# Antibody substitutions against the N-terminal Ras-GEF domain of Rap guanine nucleotide exchange factor 2

The surface covered by the binder was a stretch of helices and connecting loops, with acidic, basic and nonpolar side chains lying close together. It belonged to the N-terminal Ras-GEF domain of human Rap guanine nucleotide exchange factor 2, and the binder was an antibody Fv. All structures and binding effects were predicted by computation, and none was measured.

Target sequence: KGHIVIKGTSERLTMHLVEEHSVVDPTFIEDFLLTYRTFLSSPMEVGKKLLEWFNDPSLRDKVTRVVLLWVNNHFNDFEGDPAMTRFLEEFENNLEREKMGGHLRLLNIACAAK

Starting design: VH: QVQLQQSGPRLVRPSQTLSLTCAISGDSVSSGSAYWSWIRQSPSRGLEWLGRTLANRPSRNYYAVSVKSRITVNPDTSRNQFTLQLNSVTPEDTALYYCARIPITEDSVYHFDYWGQGTLVTVSS VL: QSALTQPASVSGSPGQSITISCTGTSSDIGGYDLVSWYQQHPDKAPKVLLYDVSKRASGVSSRFSGSKSGNTASLTISGLQAEDQADYHCSSYAGDHQRVFGGGTKLTVL

Folding the sequences together gives this model.
């Protein structure tokens, strides 16, 4: 199967971050992170949803993968933005609370490499 | 093998700043694989966690509520060490001070696996 | 943050099993499975024995075991030996990046 271009409202595209992705669209998360500013007003709109979804154990791993990709490949979205700095601090707190030390270590390494 | 070696003065006068250093060997302060922490011990309060730093990211430091208005913990990557500063000390800050490592692994992020040798600091005029 | 309550002292004879309790609240021990235990010999730094309630640190004898029920964690030392004579401290995560310790327990081996 090939790539599928997903069209929809800003809400539907954002919701797709945590839906089960088929092998047909394996790059959706990266494509979303490259383009979301065309339909969302700020990175914190995405951040709020990721924090909310983290509280659902069934979505937690996917949310964490999104945040790691965001930090690894799009760190300029966080630099100089106090709201996004607070987002990372809160997300770090969430990883600690849930005993996700492996993910936390990867996040720390990604941020240090900036 | 990780070793933590402490240094700093043993006598500090009230109202001054207590400053201690912890030098690390066998690990890197800046690896992102550990938090670097200070703990103190006194007869009246026992062991008391004071705070920790994540090297390269000082904005991610956290401190015990009881001291957070007076404390700073800072990494020094060039010397592979980290420091404690405790401002405006009183005799109640007299204690045996330890530095310690908190490993960040798949298995754990909440215990102190390596400790420094301890530095007894007396706050007295 | 709340202090954890430990007995001030415990004693036992060689070969016995002893248990040291550590009682907190629903905001620390009761709310998380993040209890650790430290052994401290005189004039030495603490050494980790157990973390996450019951996991043994590397090189720690299987004679040391840990458990928790409600707001109380327990360290059990079986087959008590003379070198087990030391101070024992419990610790727990207490939410909001805070950590608390117990007051310590002096174990005497008679």
């Amino acid at each position: 199967k090939g790539h599928i271009v997903i069209k929809g409202t800003s809400e539907r595209l954002t919701m797709h971050l945590v839906e089960e992705h088929s092998v047909v669209d394996p790059t959706f998360i990266e494509d979303f992170l490259l383009t979301y500013r065309t339909f969302l007003s700020s990175p914190m709109e995405v951040g709020k949803k990721l924090l909310e979804w983290f509280n659902d154990p069934s979505l937690r791993d996917k949310v964490t993968r999104v945040v790691l990709l965001w930090v690894n490949n799009h760190f300029n979205d966080f630099e100089g933005d106090p709201a996004m700095t607070r987002f990372l601090e809160e997300f770090e707190n969430n990883l600690e609370r849930e005993k996700m030390g492996g993910h936390l270590r990867l996040l720390n390494i990604a941020c240090a490499a900036k | 093998q990780v070793q933590l070696q402490q240094s700093g003065p043993r006598l500090v006068r009230p109202s001054q700043t207590l400053s201690l250093t912890c030098a690390i060997s066998g690990d890197s302060v800046s690896s992102g694989s550990a938090y670097w922490s200070w703990i103190r011990q006194s007869p009246s309060r026992g062991l008391e966690w004071l705070g920790r730093t994540l090297a390269n990211r000082p904005s991610r430091n956290y401190y015990a509520v009881s001291v957070k208005s007076r404390i700073t913990v800072n990494p020094d990557t060039s010397r592979n060490q980290f420091t404690l500063q405790l401002n405006s000390v009183t005799p109640e800050d007299t204690a045996l001070y330890y530095c310690a490592r908190i490993p960040i692994t798949e298995d754990s992020v909440y215990h102190f696996d390596y400790w420094g040798q301890g530095t007894l600091v007396t706050v007295s005029s | 943050q709340s202090a954890l309550t430990q007995p001030a002292s415990v004693s036992g004879s060689p070969g016995q099993s002893i248990t040291i309790s550590c009682t907190g609240t629903s905001s620390d021990i009761g709310g998380y499975d993040l209890v650790s235990w430290y052994q401290q010999h005189p004039d030495k730094a603490p050494k980790v024995l157990l973390y996450d309630v019951s996991k043994r640190a590397s090189g720690v004898s299987s004679r040391f075991s840990g458990s928790k029920s409600g707001n109380t964690a327990s360290l059990t030392i079986s087959g008590l030996q003379a070198e087990d004579q030391a101070d024992y401290h419990c610790s727990s995560y207490a939410g909001d990046h805070q950590r608390v310790f117990g007051g310590g327990t002096k174990l005497t081996v008679l």

The prefixes H: and L: mark the binder's heavy and light chains, each numbered sequentially, and target residues carry no prefix. Each trial modified the incumbent, the best design so far, and was compared with it.

## Trial 1: R to Y at H:60, E to Y at H:106

The starting design had no reliable placement on the target, so H:R60 in CDR-H2 and H:E106 in CDR-H3 had no assignable partners. Tyrosine at both positions gave an equally poor predicted binder, still unplaced, and the start remained the incumbent.

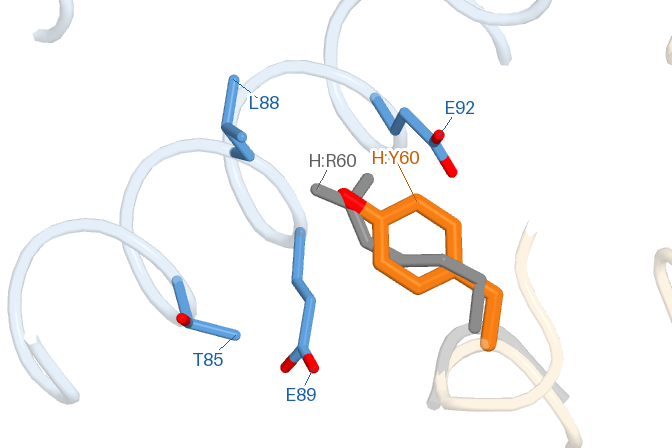
R (gray) to Y (orange) at position H:60, with target T85, L88, E89 and E92 in blue. Dashes in these pictures mark polar contacts in a single prediction; some don't hold up in repeat predictions, and the text doesn't count them.

## Trial 2: S to M at H:31, S to Y at H:59, R to F at H:60

These CDR-H1 and CDR-H2 residues likewise lacked known contacts. Predicted binding stayed just as poor. The added nonpolar bulk did not define an interface and was dropped.

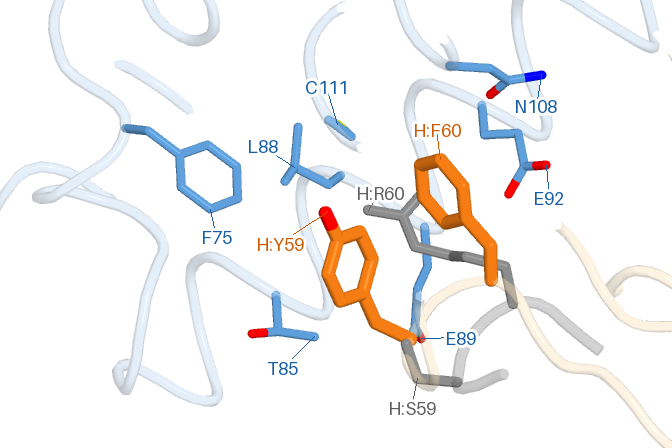
S to Y at H:59 and R to F at H:60, with target F75, L88, E92 and C111.

## Trial 3: D to H at H:113, L to D at L:34

Neither H:D113 in CDR-H3 nor L:L34 in CDR-L1 had an established partner. Their replacement brought a predicted gain and was kept. The Fv now had a defined placement, with L:D34 forming a salt bridge to K99 in a target loop. That charge pair plausibly anchored it, although H:H113, which made no lasting contact, may have helped indirectly.

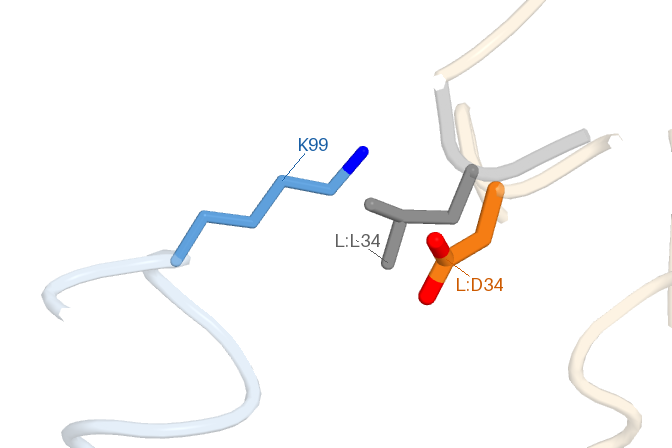
L to D at position L:34, with target K99.

## Trial 4: R to Y at H:60, D to E at L:52

H:R60 had paired with E92 and hydrogen-bonded to N93 and the E89 backbone, while L:D52 in CDR-L2 had paired with K99. The predicted loss was large, and the incumbent stood. The variant could no longer be placed reliably, perhaps because tyrosine removed one charge pair and the longer glutamate upset another.

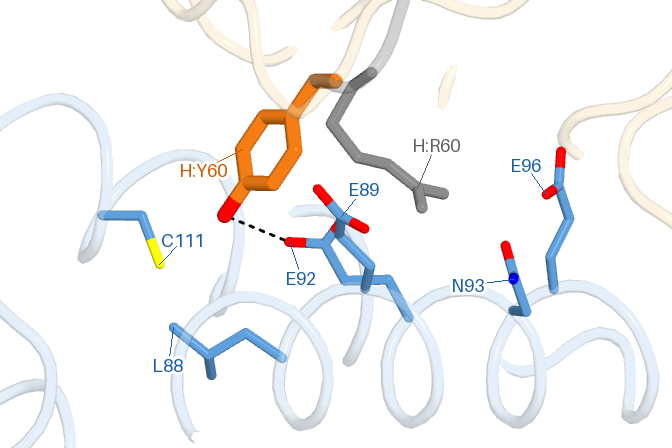
R to Y at position H:60, with target E89, E92 and N93.

## Trial 5: Y to R at L:93, H to K at L:97, R to Y at L:99

Of these CDR-L3 residues, only L:H97 had consistently met the target, packing against N93 and hydrogen-bonding to it. The set was predicted to stabilize the complex and was carried forward. L:K97 kept the hydrogen bond, L:R93 grazed R97 and L:Y99 grazed E96. New hydrogen bonds from H:Y62 to N93 and from the H:I104 backbone to R105 suggested a better overall seating.

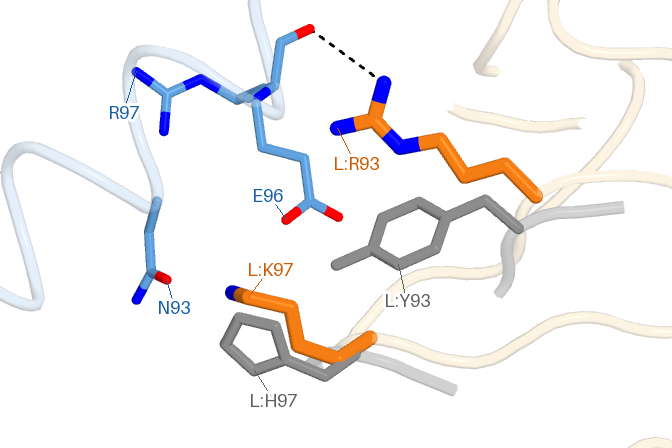
Y to R at L:93 and H to K at L:97, with target N93, E96 and R97.

## Trial 6: S to D at H:33, D to Y at L:34

H:S33 in CDR-H1 had rested against R105, and L:D34 had paired with K99. Predicted binding hardly changed, so neither substitution was kept. H:D33 still met R105, while L:Y34 lay against E96, R97 and K99 and hydrogen-bonded to their backbone, possibly offsetting the lost salt bridge.

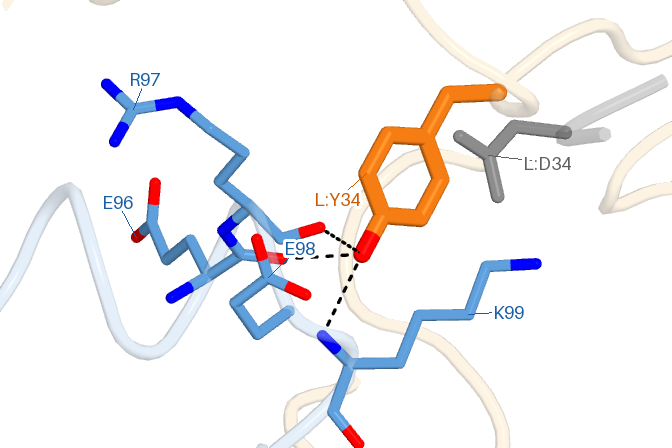
D to Y at position L:34, with target E96, R97, E98 and K99.

## Trial 7: R to Q at L:93, K to N at L:97

L:R93 had brushed R97, and L:K97 had hydrogen-bonded to N93. The neutral amides made a poorer predicted binder and were discarded. L:Q93 lost contact, L:N97 only skimmed E96, and the salt bridge from H:R60 to E92 disappeared. Removing positive charge near this acidic helix was a likely cost.

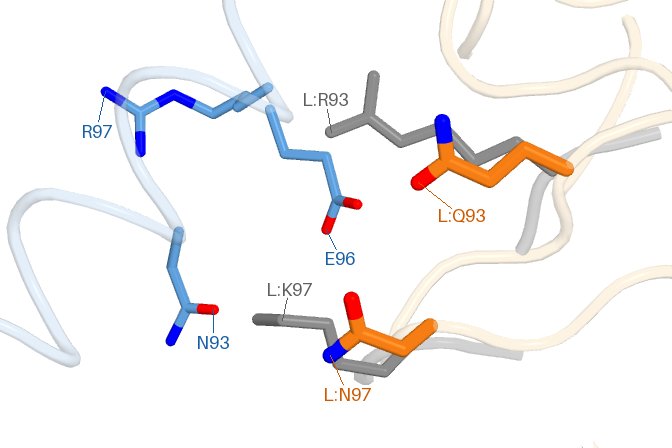
R to Q at L:93 and K to N at L:97, with target N93, E96 and R97.

## Trial 8: P to L at H:58, I to V at L:29

Neither H:P58 in CDR-H2 nor L:I29 in CDR-L1 had held a steady contact. A predicted gain made this variant the incumbent. The Fv shifted, H:L58 settled against F75, L88 and C111, and H:N56 and H:R57 reached the same region. Covering this nonpolar patch probably helped, though the effect was not separated from that of L:V29, which stayed off the interface.

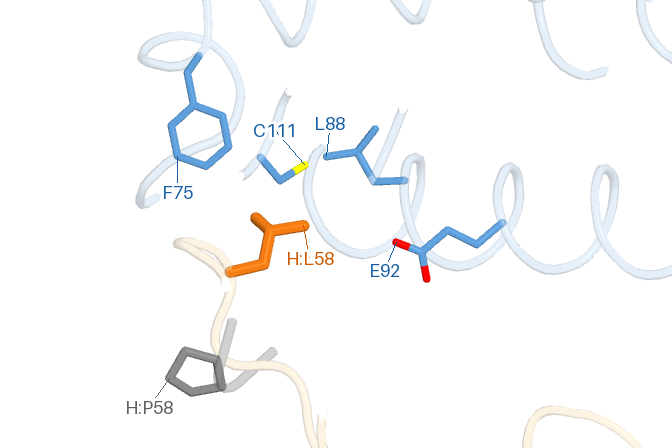
P to L at position H:58, with the old binder overlaid on the new pose beside target F75, L88, E92 and C111.

## Trial 9: R to S at H:57, K to R at L:97

H:R57 had lain against F75 and C111 to A113, hydrogen-bonding to the nearby backbone, and L:K97 had paired with E96. The prediction was about even, and the incumbent stayed. H:S57 hydrogen-bonded to E92, while L:R97 kept the E96 bridge and added bonds to N93 and the E89 backbone, perhaps compensating for the lost packing.

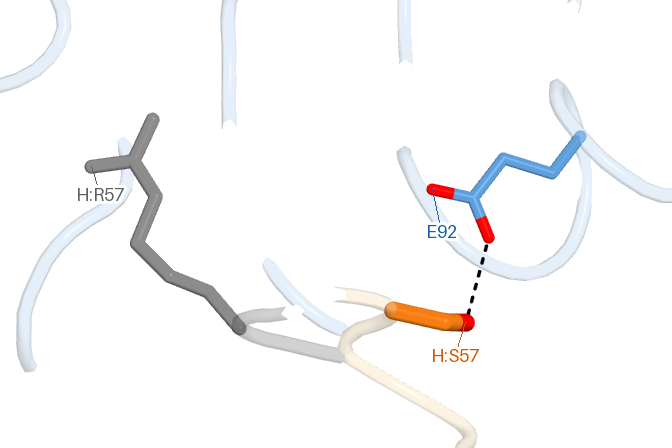
R to S at position H:57, with the old binder overlaid on the new pose beside target E92.

## Trial 10: T to G at H:105, K to H at L:97

H:T105 in CDR-H3 had lightly touched G101 and R105, and L:K97 had bridged to E96. With no clear predicted gain or loss, the pair was set aside. H:G105 bonded to G101 backbone to backbone, and L:H97 bonded to N93, apparently balancing the missing charge pair.

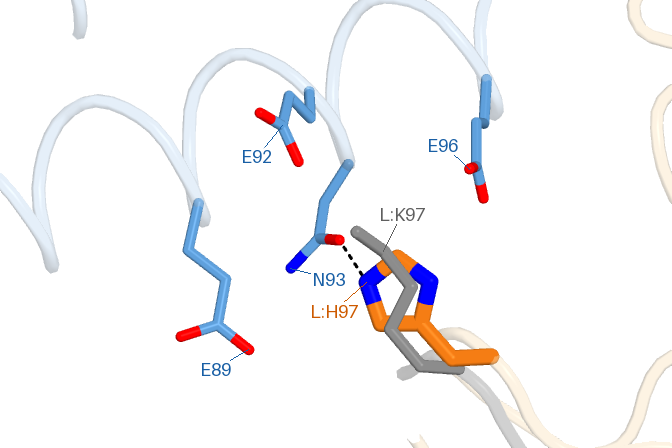
K to H at position L:97, with target E89, E92, N93 and E96.

## Trial 11: S to N at H:33, E to D at H:106

H:S33 had by now only grazed R105, and H:E106 had hydrogen-bonded to the G102 backbone. The result was a better predicted binder, and both substitutions were retained. H:N33 packed against R105, while H:D106 bonded to the backbones of G101 and G102. Either change in length could have tightened the fit along this helix.

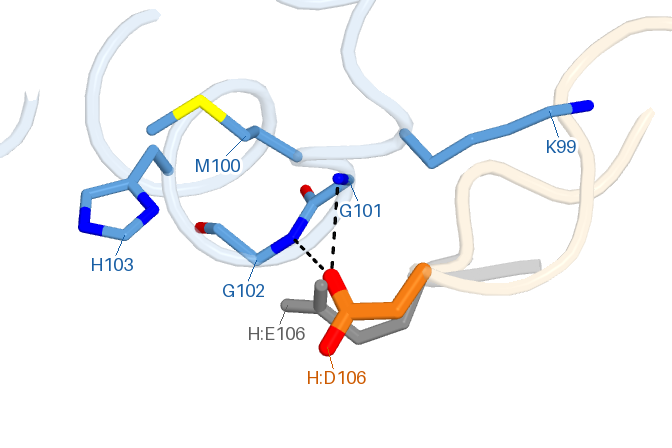
E to D at position H:106, with target M100, G101 and G102.

## Trial 12: N to Q at H:33, L to F at H:58, D to E at H:107

H:N33 had met R105, H:L58 had covered the nonpolar patch, and H:D107 in CDR-H3 had brushed K99. Enlarging all three left predicted binding much the same, and none was adopted. H:Q33 hydrogen-bonded to R105, the H:E107 backbone bonded to K99, and H:F58 additionally reached T85. Backbone bonds lost by H:R57 may have cancelled these additions.

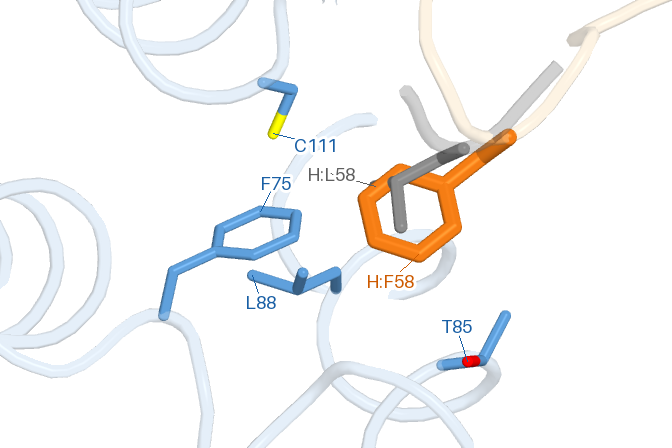
L to F at position H:58, with target F75, T85, L88 and C111.

## Trial 13: G to E at H:32, R to W at L:93

The backbone of H:G32 in CDR-H1 had hydrogen-bonded to N108, while L:R93 had sat near the similarly charged R97. The pair was predicted to destabilize the complex greatly and was rejected. The Fv shifted, H:E32 lay against R105 and I109 without the N108 bond, and L:W93 found no steady partner. A side chain at H:32 may have forced the move, although tryptophan could share the blame.

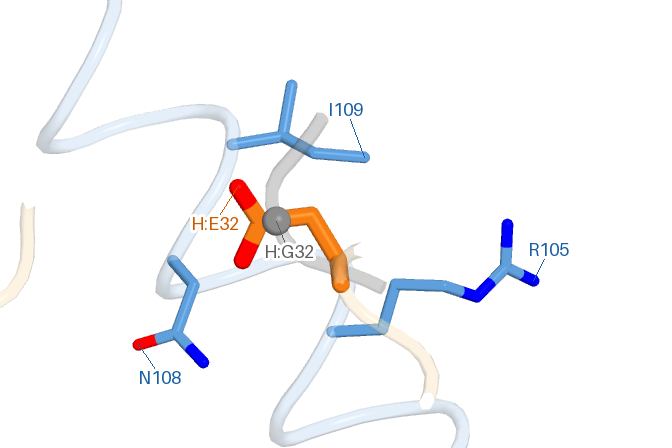
G to E at position H:32, with target R105, N108 and I109.

## Trial 14: L to W at H:58, D to Y at L:34

H:L58 had contacted F75, L88 and C111, and L:D34 had bridged to K99. A far poorer predicted binder resulted, leaving the incumbent in place. H:W58 lost F75 and spread toward E89 and E92, while L:Y34 traded the salt bridge for hydrogen bonds and packing. Tyrosine had been tolerated in trial 6, albeit in an earlier pose, so the oversized tryptophan was the likelier cause.

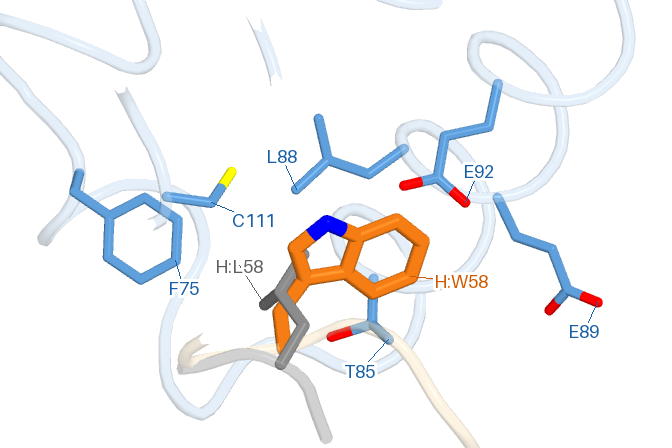
L to W at position H:58, with target F75, L88, E89, E92 and C111.

## Trial 15: T to Y at H:105, R to K at L:93

H:T105 had skimmed G101 and R105, and L:R93 had remained close to R97. The substitutions gave a slight predicted gain and were kept. Both new residues made only glancing contacts, but salt bridges appeared from H:R60 to E89 and from H:D106 to R105. These, or reduced repulsion from R97, could explain the small difference.

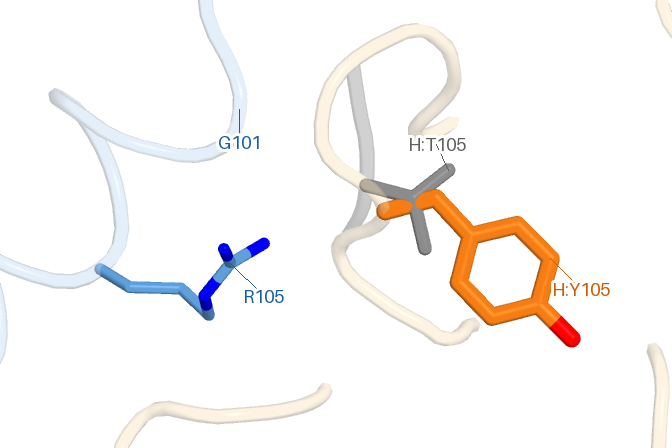
T to Y at position H:105, with target G101 and R105.

## Trial 16: N to Q at H:33, R to S at H:60

H:N33 had just reached R105, whereas H:R60 had paired with E89 and bonded to the T85 backbone. A predicted loss followed, and the variant was dropped. H:Q33 packed against R105, but H:S60 held no contact. Since glutamine had been tolerated in trial 12, losing arginine's reach and charge probably mattered more.

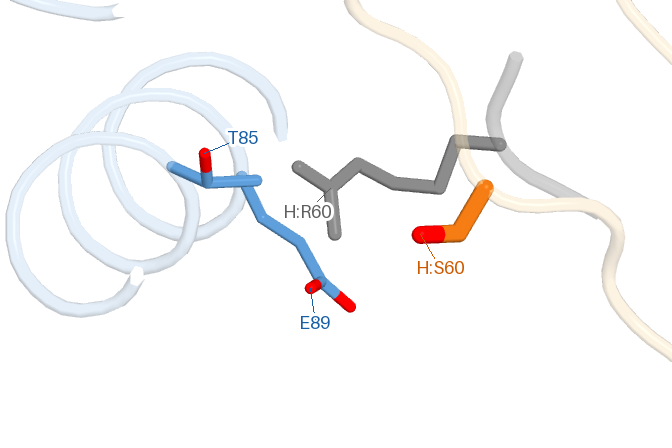
R to S at position H:60, with target T85 and E89.

## Trial 17: L to I at H:58, D to E at H:106

H:L58 had occupied the nonpolar patch, and H:D106 had engaged R105 and the G101 backbone. Predicted stability was essentially unchanged, and the incumbent remained. H:I58 kept F75 and L88 but lost C111. H:E106 gave up the R105 bridge while gaining M100 and G102, seemingly an even exchange overall.

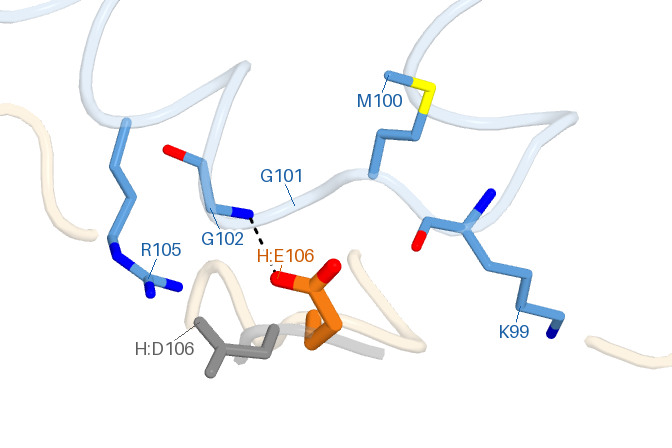
D to E at position H:106, with target M100, G101, G102 and R105.

## Trial 18: N to D at H:33, L to G at H:54

H:N33 had grazed R105, and H:L54 in CDR-H2 had rested on N108. These substitutions were predicted to destabilize the complex and were not kept. H:D33 still only brushed R105, H:G54 lost contact, and H:R57 no longer packed against A112 and A113. Flexible glycine may have loosened the loop.

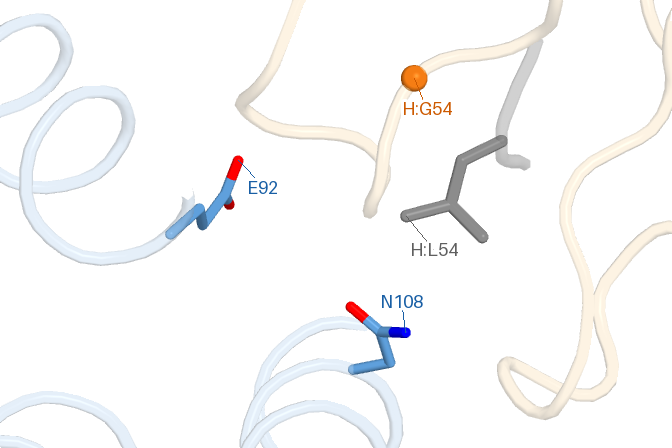
L to G at position H:54, with target E92 and N108.

## The resulting design

The best design came from trial 15. It was a far better predicted binder than the start, with a confidently modelled interface.

Final design: VH: QVQLQQSGPRLVRPSQTLSLTCAISGDSVSSGNAYWSWIRQSPSRGLEWLGRTLANRLSRNYYAVSVKSRITVNPDTSRNQFTLQLNSVTPEDTALYYCARIPIYDDSVYHFHYWGQGTLVTVSS VL: QSALTQPASVSGSPGQSITISCTGTSSDVGGYDDVSWYQQHPDKAPKVLLYDVSKRASGVSSRFSGSKSGNTASLTISGLQAEDQADYHCSSKAGDKQYVFGGGTKLTVL

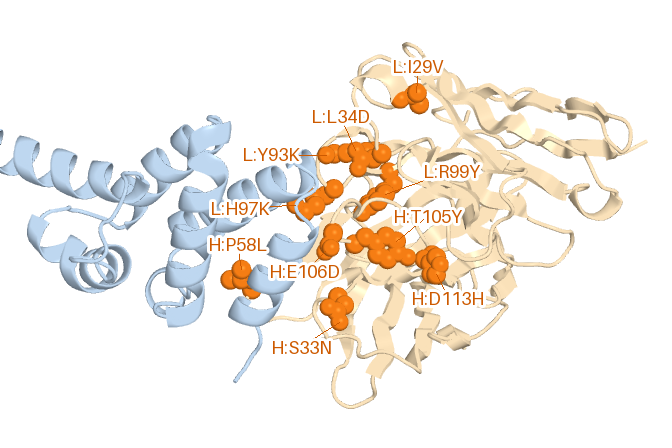
The final complex, with the target pale blue, the binder pale orange and side chains that differ from the start as orange spheres.

## What the predictions favored

The predictions favored a medium-sized hydrophobic residue at H:58 against F75, L88 and C111. Leucine served, and variants with isoleucine or phenylalanine fared similarly. Nearby, H:R57 covered the end of the domain, though it was replaceable in one combination, and H:L54 and the H:G32 backbone held N108.

Elsewhere they favored complementary charge. Basic H:R52, H:R60 and L:K97 faced the acidic row of E89, E92 and E96, supported by hydrogen bonds from H:Y35, H:Y62 and H:Y110. Acidic L:D34 and L:D52 paired with K99, L:D96 with R97, and H:D106 with R105, beside the packing of H:I104.

The changes to avoid, each seen only alongside another substitution, were tryptophan at H:58, glutamate at H:32, glycine at H:54, removal of the H:60 arginine, and neutral amides at both L:93 and L:97. Extra contacts often brought no predicted gain when existing ones were lost in exchange.